Interviewer: The target is a flagellar biosynthesis protein from Alphaproteobacteria.

Target sequence: MKTKKLLKNFALMSILIFMTGCALSRSVVPVEISEAAVNPVNGIDVKIVSVTDKRIFQVDPKTPNIPSISESEANTDAIRARAIARKRNGYGAALGDVLLPEGQSVASVMERSLSNSFRLAGFRVLKPADPNYETAKPIKVDLIKFWSWIEWGFVELKVHNKSEIRLQGPVASLENGKTISNEHIGSHAAVFESDWQDSASLGIAGLSEKVTQELQK

Starting minibinder: SSLLNVEIEVELDPDDGRLYPSARFEVDEEDEFVRNARGFAGGVARLVALFNRTRDPRERALIIDYIAYHLREFERRKREARRARARR

The predicted pose of the binder on its target:
């Protein structure tokens, strides 16, 4: 007859983690944005000329909602541009960064998503190779917040995504600048890599919906 | 009557790699801690079931971390409840 092991103490849990593999590493999750298939209706051409990443990262932040990147691995501007979350256990200890793939950044994903917001609001969004790009109305975007984090509850995990952008350009309500923010919260029994992907994707979708609504006022 | 005899446990069978939850509750269901503990036991059981149907080793490790967190929080809350009863 074989003896079961009780999981009441930390030493037994550490042994089990060892046996089931290590969860401490950077995760890479894509966020895919498909171009909206709509015809422009308002006769106005726009171009998103910049999405500037102005997010503030801290070393060892006191709370998980503040962006941070591991100090023991590569921590460059390029890595921070890809960062969307940091995995943490219930005591706040970091377990690994969550990054977009190489070739993606939060700014580039945001630019694609906001282009769809303008398309859905009736604008034609021009790219540098398009005819008449130079005369399109320029939109500048500051990325102020974009971060996902776990809130460890008693019997429930919540994954938050919070975002904030400032848009400015010579269209509609954007002439004096407009700050738009969003929060998405998902409830989980456990949080896997796909849940970080979903948190970022649903967070961007919610923010973009608010931008479309703002443009249609 | 000044002691809370509520136990929530999770055991690993090393031969099959599965987790097995168990719980024992004090009969006094009017006690707030006892009522909360039943909900907690349900949450732990759901995590155990999730672990047992999960094959990816990294995901299994994350579920164990969550179970370990909840078991430690349960024991902390139980100690607090026992101290509060002892002061009555």
């Amino acid at each position: 007859m074989k003896t079961k092991k009780l999981l009441k103490n930390f030493a037994l849990m550490s042994i089990l983690i060892f046996m089931t593999g290590c969860a401490l590493s950077r995760s890479v999750v894509p966020v895919e944005i498909s171009e909206a298939a709509v015809n422009p209706v308002n006769g106005i051409d726009v171009k998103i000329v910049s999405v500037t990443d102005k997010r503030i990262f801290q070393v060892d932040p006191k709370t998980p909602n503040i962006p941070s990147i591991s100090e023991s691995e590569a921590n460059t501007d390029a890595i921070r541009a890809r960062a969307i979350a940091r995995k943490r256990n219930g005591y706040g200890a970091a377990l690994g960064d969550v990054l977009l793939p190489e070739g993606q950044s939060v700014a580039s994903v945001m630019e694609r998503s906001l282009s769809n917001s303008f398309r859905l609001a009736g604008f034609r969004v021009l790219k540098p190779a398009d005819p008449n790009y130079e005369t399109a109305k320029p939109i500048k975007v500051d990325l102020i917040k974009f971060w996902s984090w776990i809130e460890w509850g008693f019997v429930e995990l919540k994954v938050h995504n919070k975002s904030e952008i400032r848009l400015q350009g010579p269209v509609a309500s954007l002439e004096n600048g407009k700050t738009i923010s969003n929060e998405h919260i998902g409830s989980h029994a456990a949080v896997f890599e796909s849940d970080w992907q979903d948190s970022a994707s649903l967070g961007i979708a919610g923010l973009s919906e608010k931008v479309t609504q703002e443009l249609q006022k | 009557s000044s002691l809370l005899n509520v136990e929530i446990e999770v055991e690993l069978d090393p031969d099959d790699g599965r987790l097995y939850p168990s719980a024992r509750f004090e009969v006094d269901e009017e006690d707030e801690f006892v009522r909360n503990a039943r909900g907690f036991a349900g949450g732990v059981a759901r995590l155990v079931a999730l672990f047992n149907r999960t094959r990816d080793p990294r995901e299994r490790a994350l579920i164990i971390d969550y179970i370990a967190y909840h078991l430690r929080e349960f024991e902390r809350r139980k100690r607090e409840a026992r101290r509060a009863r002892a002061r009555r």

All structures and binding effects here are computed predictions, so experiments might show something different.

How does E9→Y, in the binder's first strand, fare?

Designer: Predicted affinity is about level. The glutamate rests against target L6, whereas the tyrosine only grazes target K8. The pose shifts and binder L62 meets target F192, but the starting design remains the incumbent.

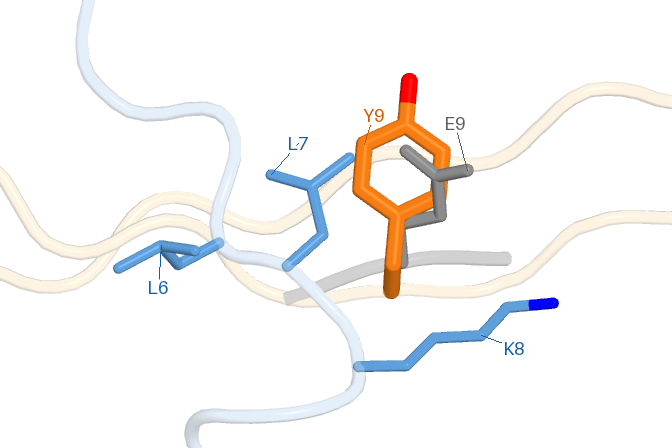
E9→Y beside target L6, L7 and K8, with the old side chain gray, the new one orange and target residues blue. Each close-up shows one of several predicted models, with close polar atoms joined by dashes; only those that persist from model to model count as bonds in the text.

Interviewer: What about E73→H, in the second helix?

Designer: The calculation disfavors it. The glutamate only brushes target F154, and the mutant cannot be placed reliably on the target, so the contacts leave the loss unexplained.

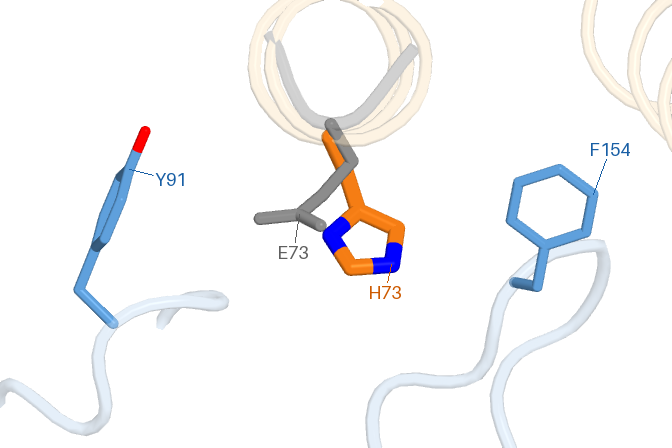
E73→H near target Y91 and F154.

Interviewer: And E7→D, in the first strand?

Designer: It roughly ties the incumbent, which stays. The shorter acid gives up a salt bridge to target K8, and binder H70 loses its hydrogen bond to the backbone of target F154. Neither link seems essential.

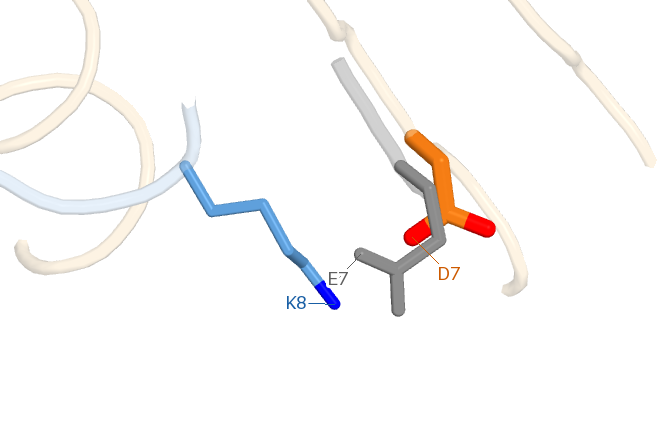
E7→D with target K8.

Interviewer: What does L12→F do on that strand?

Designer: Predicted binding hardly changes, so leucine stays. The backbone hydrogen bond to target K5 persists, while the side chain trades target L7 for L16. Binder I64 gains target M13, and binder H70 again loses its bond to target F154.

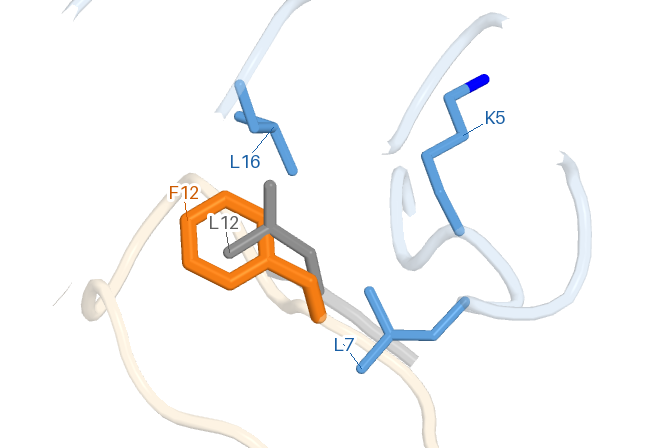
L12→F among target K5, L7 and L16.

Interviewer: How about G39→R, in the first helix?

Designer: Predicted affinity rises, and this mutant becomes the incumbent. Like glycine, the arginine only skims target V155, though binder H70 gains a hydrogen bond to the backbone of target G153. Replacing a flexible glycine may steady the helix.

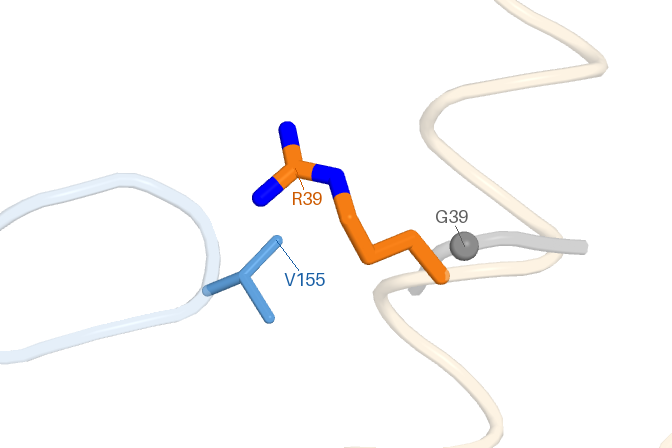
G39→R next to target V155.

Interviewer: What happens with Y66→W, in the second helix?

Designer: Predicted binding is far weaker. The tyrosine nestles among target W152, L157, A190 and V191 and hydrogen-bonds to the V191 backbone. Tryptophan yields no trustworthy pose, perhaps because it is too bulky for that site and lacks the hydroxyl.

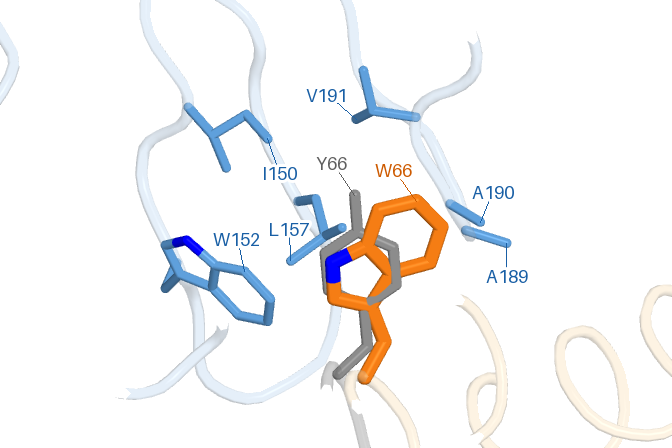
Y66→W amid target W152, L157, A190 and V191.

Interviewer: And H70→T, one turn along?

Designer: That mutant is inferior by the score. The incumbent's histidine hydrogen-bonds to the backbone of target G153 and F154, while threonine leaves the binder's placement uncertain. A shorter side chain may fail to reach that loop.

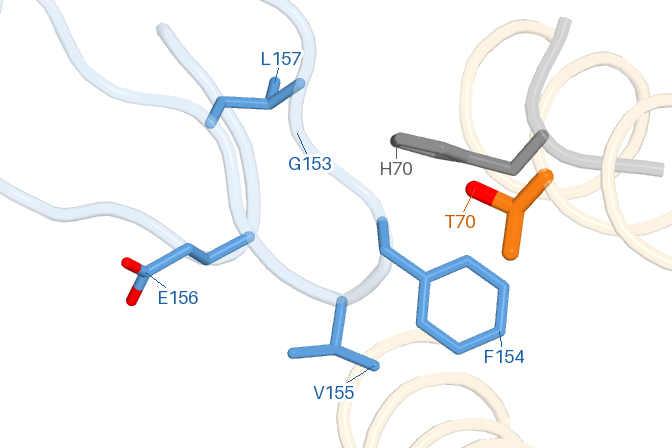
H70→T alongside target G153 through L157.

Interviewer: What of F40→L, in the first helix?

Designer: The calculation strongly favors it, and it joins R39 in the incumbent. Leucine still touches target F154 and V155, but the pose shifts. Binder F33 now meets target F154, binder N36 meets target V155, and binder Y69 hydrogen-bonds to the backbone of target G153. Binder H70 loses both its bonds to that loop, and binder E59 leaves target F192. The smaller side chain may let the helix settle better against the loop.

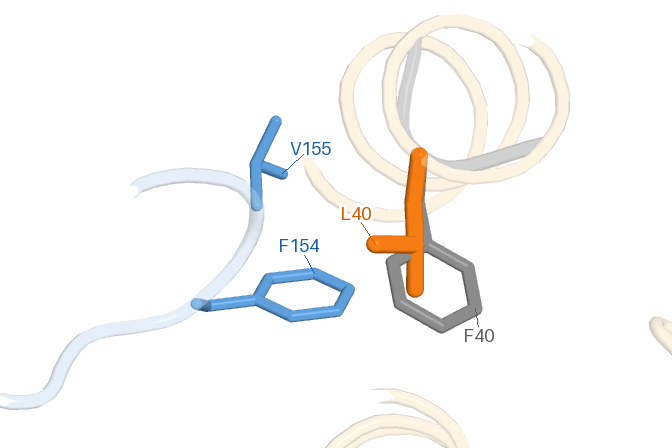
F40→L with target F154 and V155, the old binder superimposed on the new pose.

Interviewer: How does L50→R, farther along that helix, compare?

Designer: It is superior by the score and is carried forward. Both side chains lie against target F192. Binder L47, E59 and H70 pick up target A190, F192 and V155 respectively, while binder L40 loses target F154. Arginine may suit the aromatic ring because it offers a long aliphatic stem and a flat, positively charged tip.

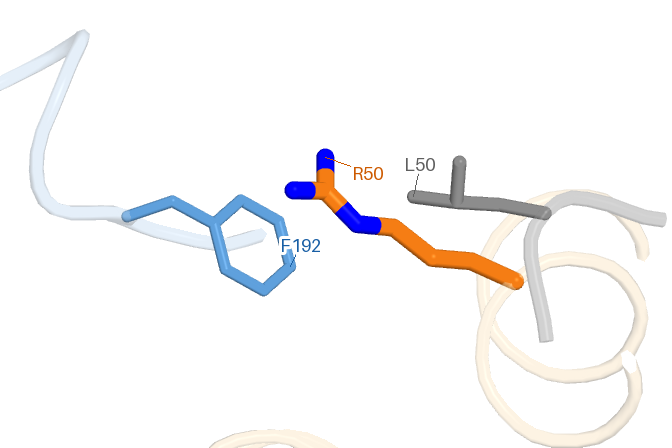
L50→R beside target F192.

Interviewer: What if R39→E reverses the charge at binder position 39?

Designer: Predicted affinity holds about steady, and arginine stays. In this incumbent it forms a salt bridge with target E156, which glutamate gives up while keeping target V155. Binder P14 gains target T3, and binder I64 loses target L16. Both residues suit a helix better than glycine, which may matter more than charge.

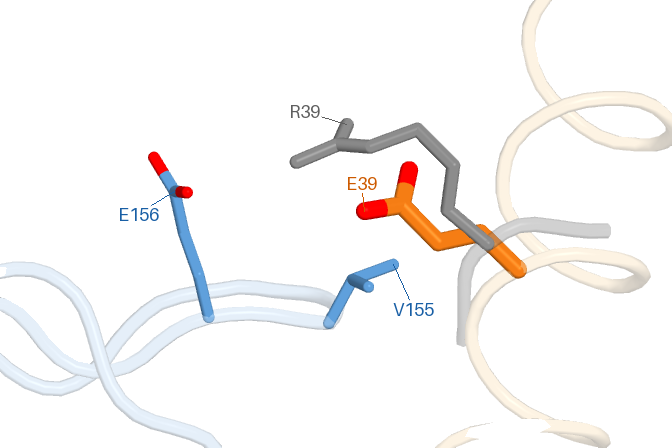
R39→E near target V155 and E156.

Interviewer: Back on the first strand, what about L12→Y?

Designer: The calculation has no real preference, so the incumbent stands. Its leucine now makes only glancing contact with target K5. Tyrosine restores the backbone hydrogen bond there, to no evident benefit.

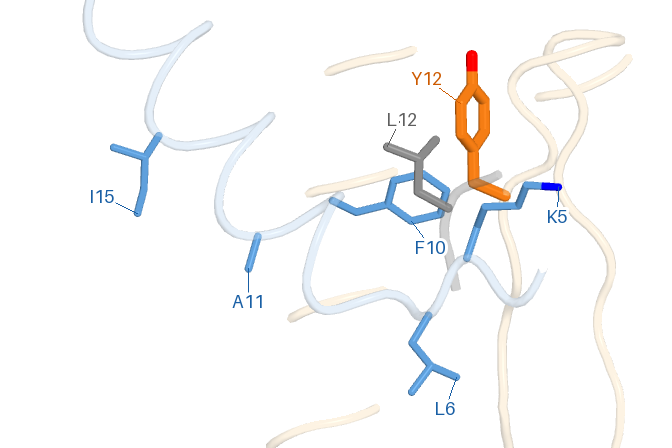
L12→Y among target K5, L6, F10, A11 and I15.

Interviewer: And F74→V, in the second helix?

Designer: It is about even by the score and is not kept. Valine sits against target F154, which the phenylalanine scarcely reaches, but binder H70 loses target V155. The two changes may cancel.

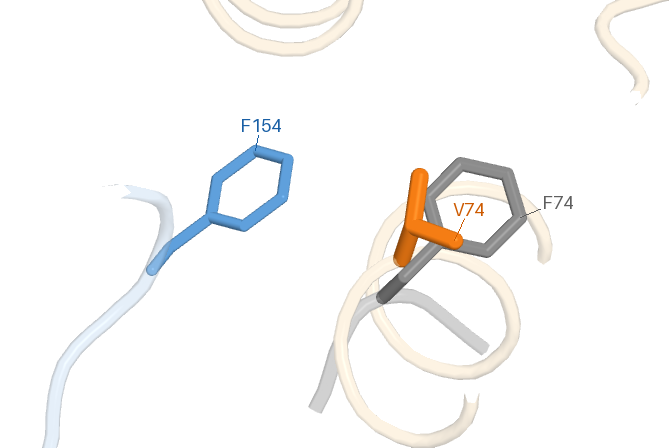
F74→V next to target F154.

Interviewer: What does R72→A do in the same helix?

Designer: Predicted binding is much the same, leaving the incumbent in place. Arginine leans on target Y91 and hydrogen-bonds to it, while alanine makes no lasting contact. That interaction appears dispensable.

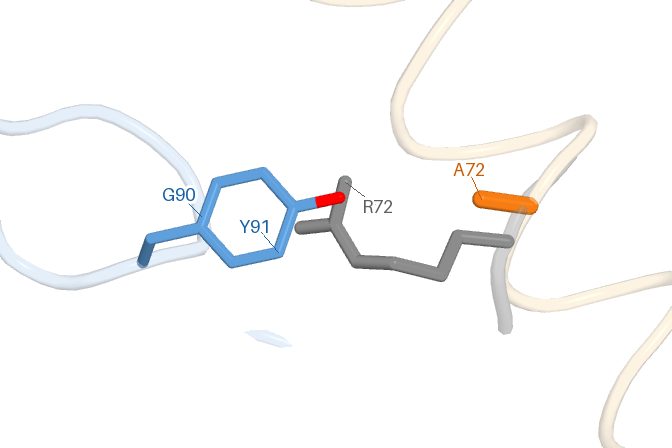
R72→A with target G90 and Y91.

Interviewer: How about Y69→E, a turn earlier?

Designer: Predicted affinity falls. The tyrosine contacts target W152, G153 and L157 and bonds to the G153 backbone, but glutamate keeps only W152. Binder H70 loses target V155 and L157, and binder R39 loses its salt bridge. New contacts from binder L40 and F74 to target F154, and a salt bridge from binder R58 to target E193, do not compensate. This largely nonpolar patch probably prefers a ring to a charge.

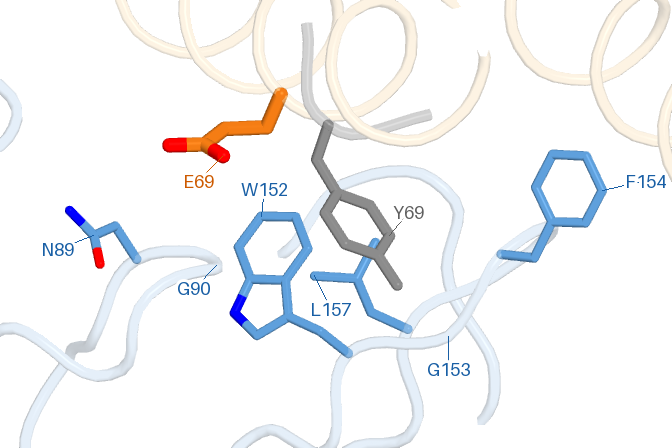
Y69→E amid target W152, G153, F154 and L157.

Interviewer: And its neighbor, H70→S?

Designer: The calculation heavily disfavors it. The histidine now touches target V155 and L157 and hydrogen-bonds to the backbone of target A189, whereas serine holds no stable contact. Binder L40 trades target V155 for F154, binder L47 loses target A189, and binder R39's salt bridge breaks. Like threonine, serine seems too short to fill this site.

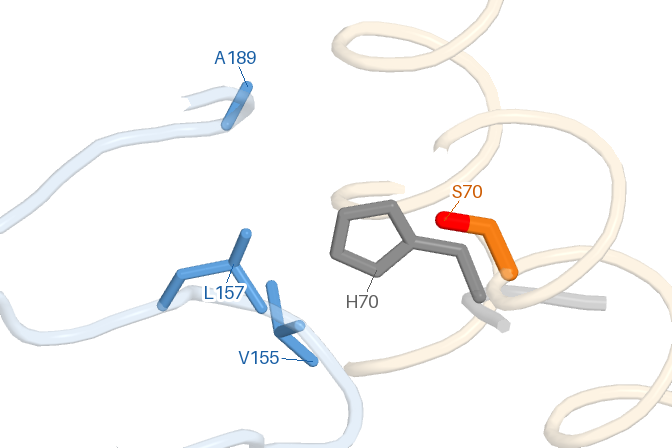
H70→S near target V155, L157 and A189.

Interviewer: Which design comes out best overall?

Designer: The incumbent carrying G39→R/F40→L/L50→R. Its predicted binding is far stronger than the starting design's, and its interface is modelled with confidence.

Final sequence: SSLLNVEIEVELDPDDGRLYPSARFEVDEEDEFVRNARRLAGGVARLVARFNRTRDPRERALIIDYIAYHLREFERRKREARRARARR

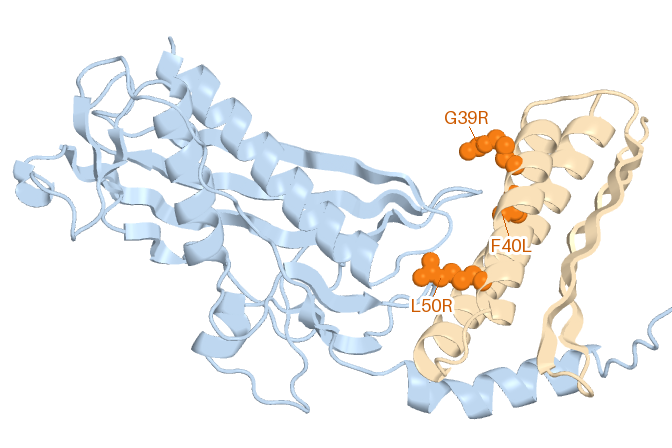
The final complex, with the target pale blue, the binder pale orange and the G39→R/F40→L/L50→R side chains as orange spheres.

Interviewer: What does this target want from a binder?

Designer: The predictions favor close coverage of two largely hydrophobic target stretches, W152 to L157 and A189 to F192. On the binder's second helix, Y66, Y69 and H70 carry the interface with rings that both pack and hydrogen-bond to the target backbone. On the first helix, the predictions prefer leucine to phenylalanine at 40, arginine to leucine at 50, and a helix-friendly residue of either charge at 39.

They argue against enlarging binder Y66 to tryptophan, making Y69 acidic, shortening H70 or replacing E73 with histidine. Binder positions 7, 9, 12, 72 and 74 tolerate the substitutions tried but show no predicted gain from them.